Nanobody variants against UPF0337 protein pc0632

A tryptophan on a helix near the target's N terminus lies at the center of the modelled site, ringed by binder side chains. The target is the bacterial UPF0337 protein pc0632, and the binder is a nanobody. None of these designs has been made or assayed, and every structure and outcome is computed.

Target sequence: MNKDQIEGEWKNIKGIVKEKWGKLTDNDLTEINGQREQMLGKLQSLYGYSKEQAEKEWKDFQDKHR

Starting binder sequence: EVQLVESGGRLVRTGGSLRLSCAASGSTSSIDAMGWFRQAPGKEREVVALIYIGMGITWHADFVKGRFTISRDNAKNTVYLQMNSLKPEDTAVYYCAARLKNISETYWGQGTQVTVSS

Computed backbone of the complex, before any changes:
């Protein structure tokens, strides 16, 4: 297994996030860097969610992919 | 420097269950993802399951979906692989892996042997 194949496998996680929220770019996911508050902020700005809606959508998504 | 130590691999019968553990030590604060890979004799290492630390999201390869579950204990920097409904095809050395967020480098454990007999 080479370095590129290994790096490609780590990116599988980005795929499921972008499948749910197609407006998120690779740069958005890098800026979020796995931080919950950054994720909620992006959902609010890109999708017009209220804070409460963003929290619910994120919790539902986490529960589905836990 | 990060060190990964796997444990829990052993011989089990088809249909059995195992729980693998991987303890991370050293400079663990920079780890952004962990996972399990496996390598059967004469085959290339393949991804089994991944967990993204910050988001708490998991990913499982299709060939293990519904049978294997990755999880993490935040307090102990330990990830687990719960393996159910084991098949002879699951026989392999299972490796823990960790990714560091700033370097895009993968650290590997020593591996733990899982053998599933018919």
């Amino acid at each position: 297994m080479n370095k590129d194949q290994i790096e490609g496998e780590w990116k599988n996680i980005k795929g499921i996030v972008k499948e749910k929220w197609g407006k998120l770019t690779d740069n958005d996911l890098t800026e979020i860097n796995g931080q919950r508050e950054q994720m909620l902020g992006k959902l609010q700005s890109l999708y017009g969610y209220s804070k409460e809606q963003a929290e619910k959508e994120w919790k539902d998504f986490q529960d589905k992919h836990r | 420097e990060v060190q990964l130590v796997e444990s829990g691999g052993r011989l089990v019968r088809t249909g059995g269950s195992l729980r693998l553990s991987c303890a991370a030590s050293g400079s663990t604060s920079s780890i952004d993802a962990m996972g399990w890979f496996r390598q059967a004799p004469g085959k290339e290492r393949e991804v089994v399951a991944l967990i993204y630390i910050g988001m708490g999201i998991t990913w499982h390869a299709d060939f293990v979906k519904g049978r294997f579950t990755i999880s993490r204990d935040n307090a102990k920097n330990t990830v687990y692989l719960q393996m159910n409904s084991l098949k002879p095809e699951d026989t392999a050395v299972y490796y823990c892996a960790a990714r560091l967020k700033n370097i895009s480098e993968t650290y590997w454990g020593q591996g733990t042997q899982v053998t599933v007999s018919s």

Numbering is sequential along each chain and follows no antibody scheme. Initially, all three binder CDRs meet that tryptophan, Trp10, while CDR2 also reaches the target's C-terminal helix. Each mutant is built on and compared with the parent sequence, meaning the best design so far.

Mutant 1. Changing leucine 50 to aspartate, tyrosine 52 to alanine and alanine 98 to tyrosine is thought to leave the binder less able to bind. In the parent, CDR2 residues Leu50 and Tyr52 cover target Ile13, and Leu50 also meets Trp10. Losing that nonpolar cover may matter, but the mutant yields no reliable structure.

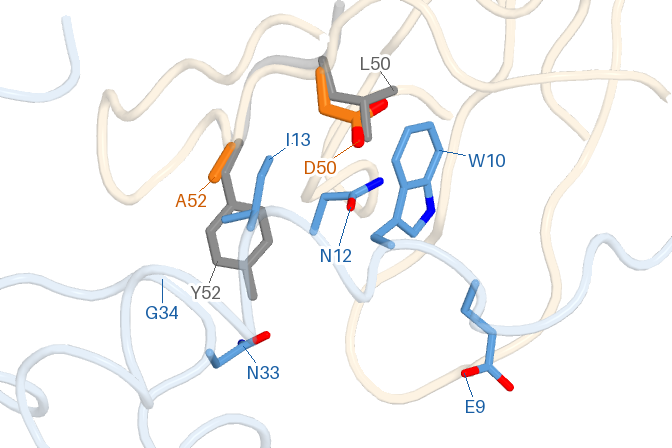
Leucine 50 to aspartate and tyrosine 52 to alanine near target Trp10 and Ile13, with old side chains gray, new ones orange and target residues blue. Here and below, any dashes link polar atoms that lie close in one sampled model; the text goes by what most predictions agree on, which may be fewer bonds.

Mutant 2. With arginine 99 to valine, predicted binding worsens sharply. Arg99 in CDR3 forms a salt bridge with target Glu7 and lies against Trp10. Valine has neither the charge nor the reach, which may be why the mutant cannot be placed with confidence.

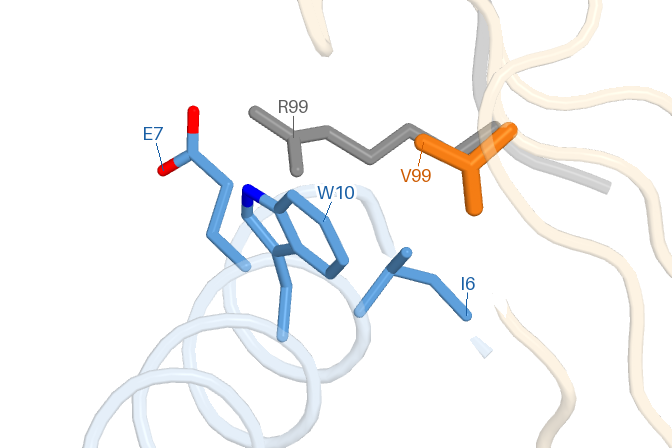
Arginine 99 to valine beside target Ile6, Glu7 and Trp10.

Mutant 3. Relative to the parent sequence, combining alanine 33 to serine, methionine 55 to leucine and threonine 58 to serine seems to favor complex formation in the model. Ser33 in CDR1 still meets target Trp10, and Leu55 in CDR2 still meets Gly34 and Trp58. Ser58 adds a hydrogen bond to the backbone of target Arg66, and binder Ile57 gains contact with Ile13. No single mutation can be credited, and all three carry forward.

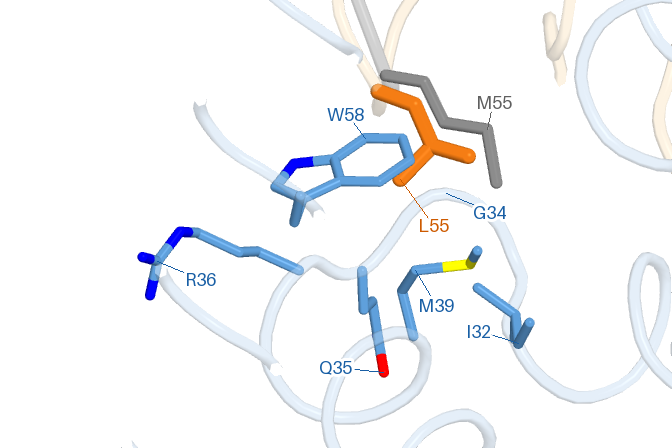
Methionine 55 to leucine near target Gly34, Met39 and Trp58.

Mutant 4. For the variant with arginine 99 to tyrosine and threonine 106 to leucine, the interface is predicted to bind far worse. No dependable pose emerges. These CDR3 mutations remove both the charge that pairs with target Glu7 and the hydroxyl that hydrogen-bonds to Trp10, and hydrophobic bulk apparently does not compensate.

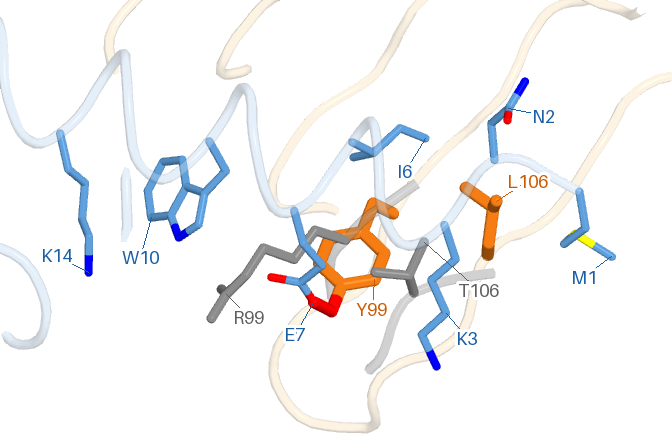
Arginine 99 to tyrosine and threonine 106 to leucine near target Ile6, Glu7 and Trp10.

Mutant 5. Switching tyrosine 52 to asparagine and serine 58 to tyrosine is expected to give a weaker binder. Asn52 still touches target Ile13. Tyr58 keeps the main-chain pairing with target His65 but loses serine's hydrogen bonds to the His65 and Arg66 backbone, while binder Ile57 leaves His65 and Trp59 leaves Ile16. A looser hold on the target's C terminus may contribute.

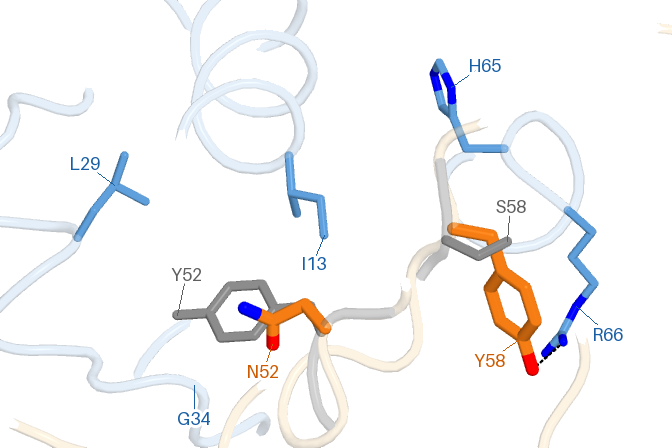
Serine 58 to tyrosine and tyrosine 52 to asparagine with target Ile13, His65 and Arg66.

Mutant 6. The glycine 54 to serine variant is predicted to be less able to bind. This CDR2 position moves from grazing target Gly34 to resting against it, while binder Trp59 loses Ile16. The contacts offer no clear explanation, though the loop may need glycine's backbone freedom.

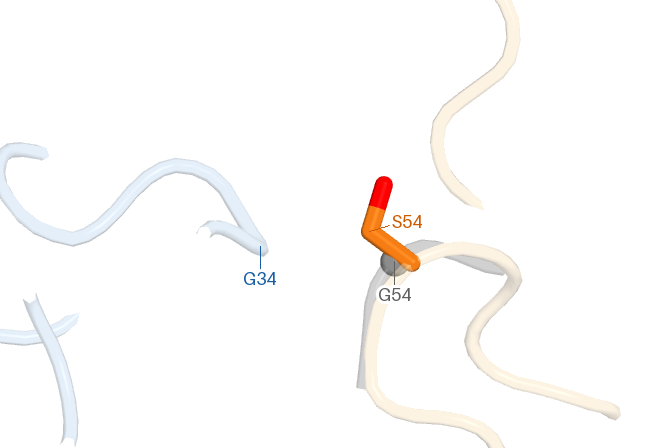
Glycine 54 to serine beside target Gly34.

Mutant 7. Computed binding with alanine 97 to phenylalanine worsens greatly. Ala97, at the base of CDR3, sits directly against target Trp10. The mutant has no trustworthy pose, plausibly because a phenyl ring cannot fit where a methyl group already reaches the indole.

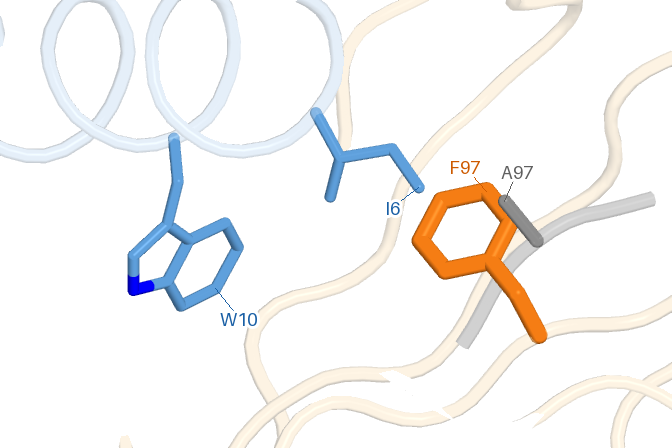
Alanine 97 to phenylalanine near target Ile6 and Trp10.

Mutant 8. Glycine 56 to lysine with lysine 101 to serine seems to leave modelled complex formation about the same. Position 56 in CDR2 only brushes target Gln62 and Arg66 either way, and position 101 in CDR3 gives up Asn33. Binder Leu55 gains a backbone hydrogen bond to Gly34, and Trp59 trades Ile16 for Ile13. These shifts may cancel, and the parent sequence stays.

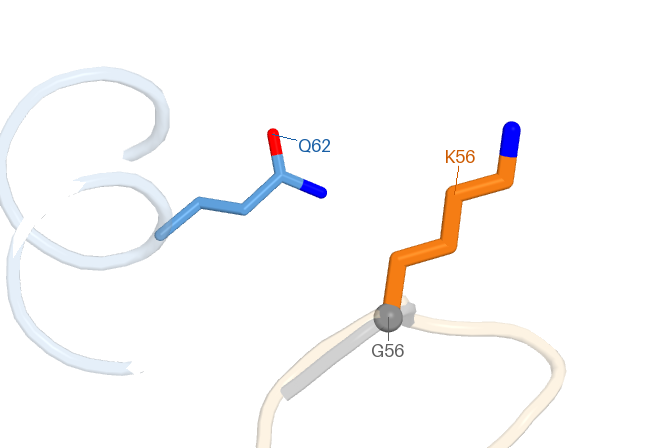
Glycine 56 to lysine beside target Gln62.

Mutant 9. With leucine 50 to arginine and isoleucine 57 to phenylalanine, the interface is computed to bind much worse. Binder Leu50 normally lies against Trp10 and Ile13, while Ile57 nestles among target residues including Trp58, Phe61 and His65. A buried charge or an oversized ring could be responsible, but there is no credible pose to inspect.

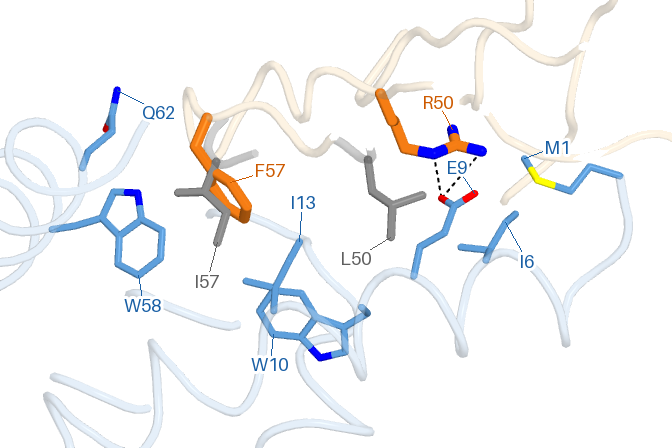
Isoleucine 57 to phenylalanine and leucine 50 to arginine near target Trp10, Ile13 and Trp58.

Mutant 10. Changing serine 33 to alanine, serine 58 to threonine and lysine 101 to phenylalanine is expected to weaken binding. Ala33 keeps target Trp10, and Phe101 reaches Thr30 as well as Asn33, but Thr58 lacks the hydrogen bond to Arg66. This agrees with mutant 3 in suggesting that the bond helps, although neither isolates it.

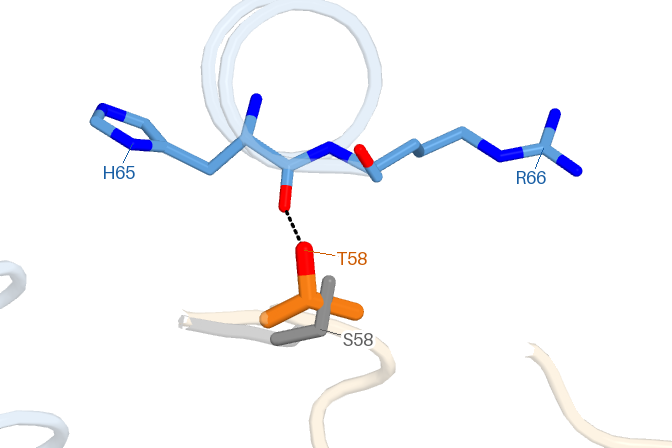
Serine 58 to threonine beside target His65 and Arg66.

Mutant 11. The leucine 55 to serine variant is predicted to be far less able to bind. Leu55 rests on target Gly34 and Trp58, and the mutant finds no convincing placement. Serine could still make the backbone hydrogen bond to Gln62, so the missing hydrophobic side chain is the likelier cause.

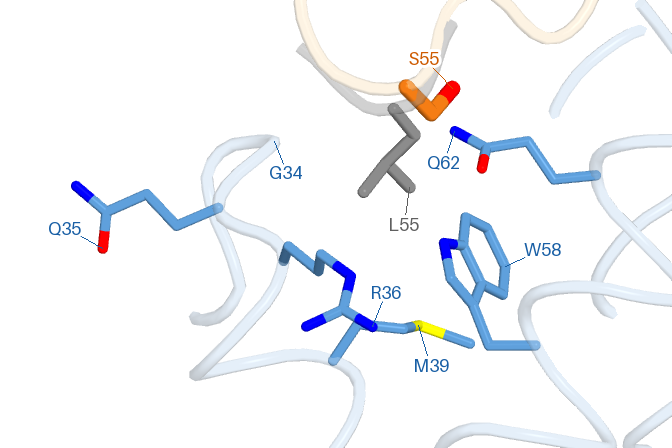
Leucine 55 to serine, overlaid on the parent's pose, near target Gly34, Trp58 and Gln62.

Mutant 12. Predicted binding with leucine 55 to serine, arginine 99 to glutamate and serine 104 to arginine worsens severely. Ser55 is already damaging alone, and Glu99 would face target Glu7 with a like charge. Ser104 in CDR3 only skims target Lys3 and Glu7, and without a reliable structure the part played by its replacement is unknown.

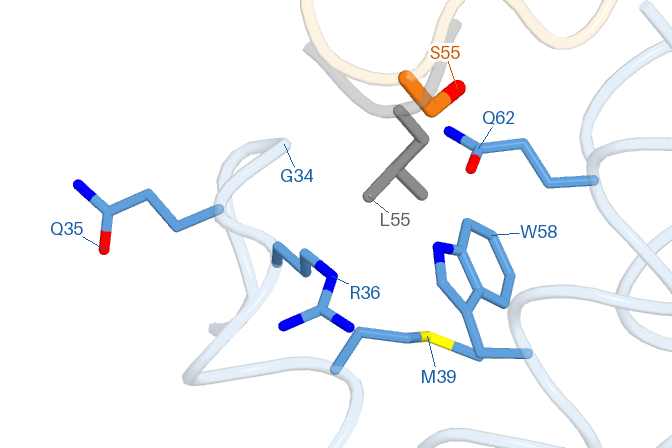
Leucine 55 to serine, laid onto the parent's pose, with target Gly34, Met39 and Trp58.

Mutant 13. Together, glycine 35 to phenylalanine, isoleucine 57 to phenylalanine and alanine 98 to isoleucine seem to strongly disfavor the modelled complex. Gly35 in CDR1 and Ala98 in CDR3 lie at the fringe of target Trp10. A ring at 35 might crowd that tryptophan, and one at 57 the C-terminal helix, but the mutant's placement is too uncertain to tell.

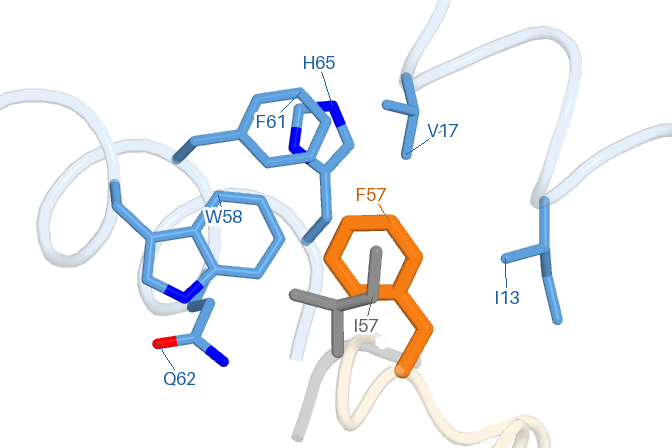
Isoleucine 57 to phenylalanine among target Ile13, Trp58, Phe61 and His65.

Mutant 14. For the tyrosine 52 to serine variant, the interface is predicted to bind better. Serine touches target Ile13 just as tyrosine does, so the contacts do not explain the gain. A small side chain may simply let CDR2 settle more easily. The mutation joins the parent sequence.

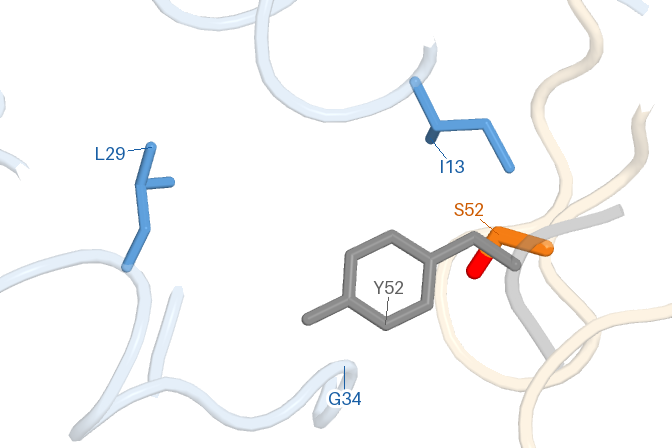
Tyrosine 52 to serine near target Ile13, Leu29 and Gly34.

Mutant 15. Switching leucine 55 to methionine and alanine 98 to phenylalanine is expected to give a stronger binder. Met55 keeps target Trp58 and Gln62, exchanging Gly34 and Met39 for Val17. Phe98 hardly meets Trp10, yet framework Phe37 gains target Ile6 and Trp10, and the backbone of binder Glu105 now hydrogen-bonds to Glu7. The benefit may be partly indirect, and both mutations carry forward.

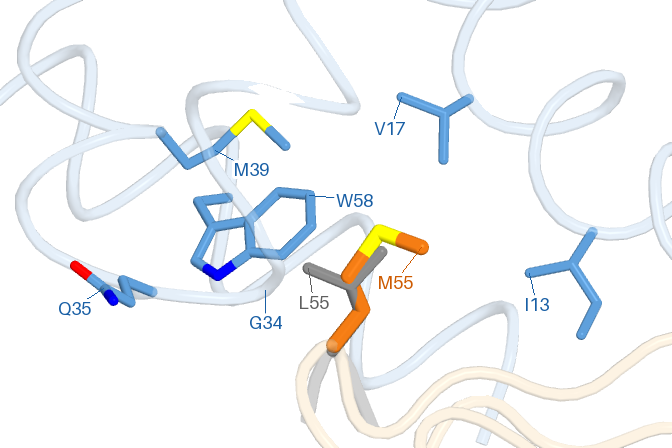
Leucine 55 to methionine near target Val17, Gly34, Met39 and Trp58.

Mutant 16. Serine 33 to arginine is predicted to leave the binder less able to bind. Arg33 keeps target Trp10 and adds Ile13. The extra contact probably fails to repay the cost of placing a long, charged side chain against nonpolar surface.

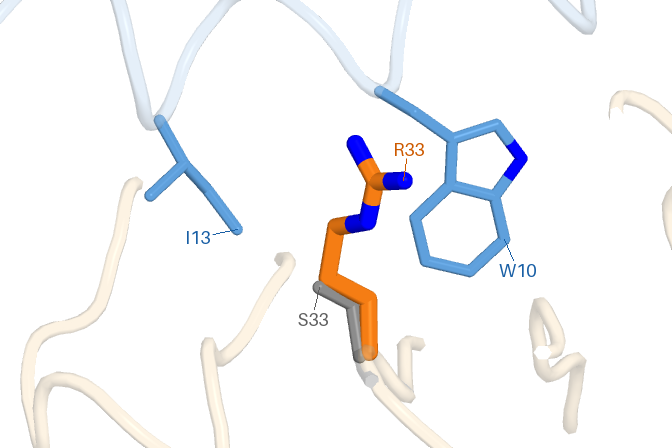
Serine 33 to arginine beside target Trp10 and Ile13.

Mutant 17. With serine 33 to asparagine, serine 52 to aspartate and threonine 106 to tyrosine, computed binding worsens greatly. Each position keeps its target neighbors, but 106 loses its hydrogen bonds to Glu7, even as binder Ser104 gains one. Binder Phe37 loses Ile6 and Trp10, and Ala97 also leaves Trp10. Tyrosine may wedge the surfaces apart, and aspartate's charge may suit Ile13 poorly.

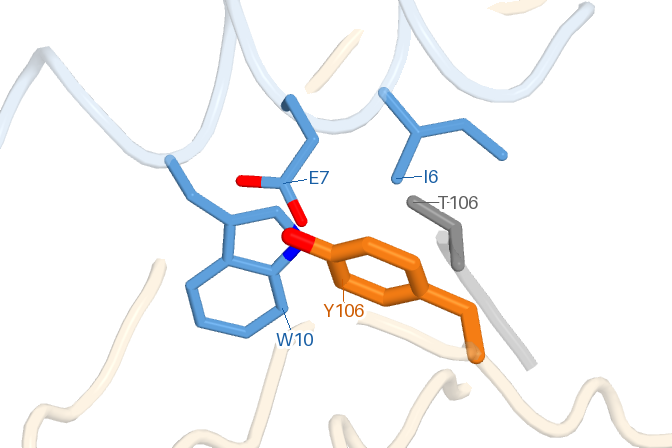
Threonine 106 to tyrosine near target Ile6, Glu7 and Trp10.

The best design overall is mutant 15, which is predicted to bind far better than the start, with moderate confidence in its modelled interface. It carries Ser33, Ser52, Ser58 and Phe98, and position 55 is back to its starting methionine.

Final binder sequence: EVQLVESGGRLVRTGGSLRLSCAASGSTSSIDSMGWFRQAPGKEREVVALISIGMGISWHADFVKGRFTISRDNAKNTVYLQMNSLKPEDTAVYYCAFRLKNISETYWGQGTQVTVSS

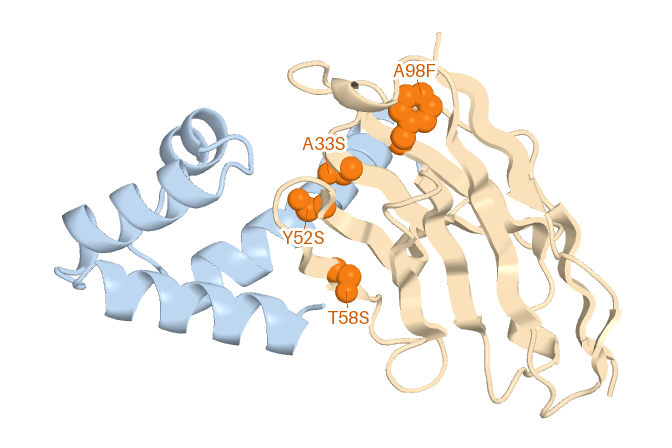
The whole final complex, with the target pale blue, the binder pale orange and side chains that differ from the start as orange spheres.

The predictions favor a binder that encloses target Trp10 and its neighbors Ile6 and Ile13 without crowding them. Binder Phe37, Leu50 and Trp108 supply hydrophobic surface, while small residues at 33, 35, 52 and 97 appear to leave room for the helix. Arg99 provides the salt bridge to target Glu7, and Thr106 hydrogen-bonds to Glu7 and Trp10. Phenylalanine is accommodated at 98, at least alongside Met55.

Toward the target's C terminus, the predictions favor a CDR2 with glycine at 54, methionine or leucine at 55, isoleucine at 57 and serine at 58, the last bonding to the target's backbone. Single mutations argue against replacing Arg99 with valine, putting serine at 54 or 55, adding a ring at 97 or placing arginine at 33. Charge at 50 or 52 and extra bulk at 35, 57, 58 or 106 also look best avoided, though that evidence comes only from combined mutations.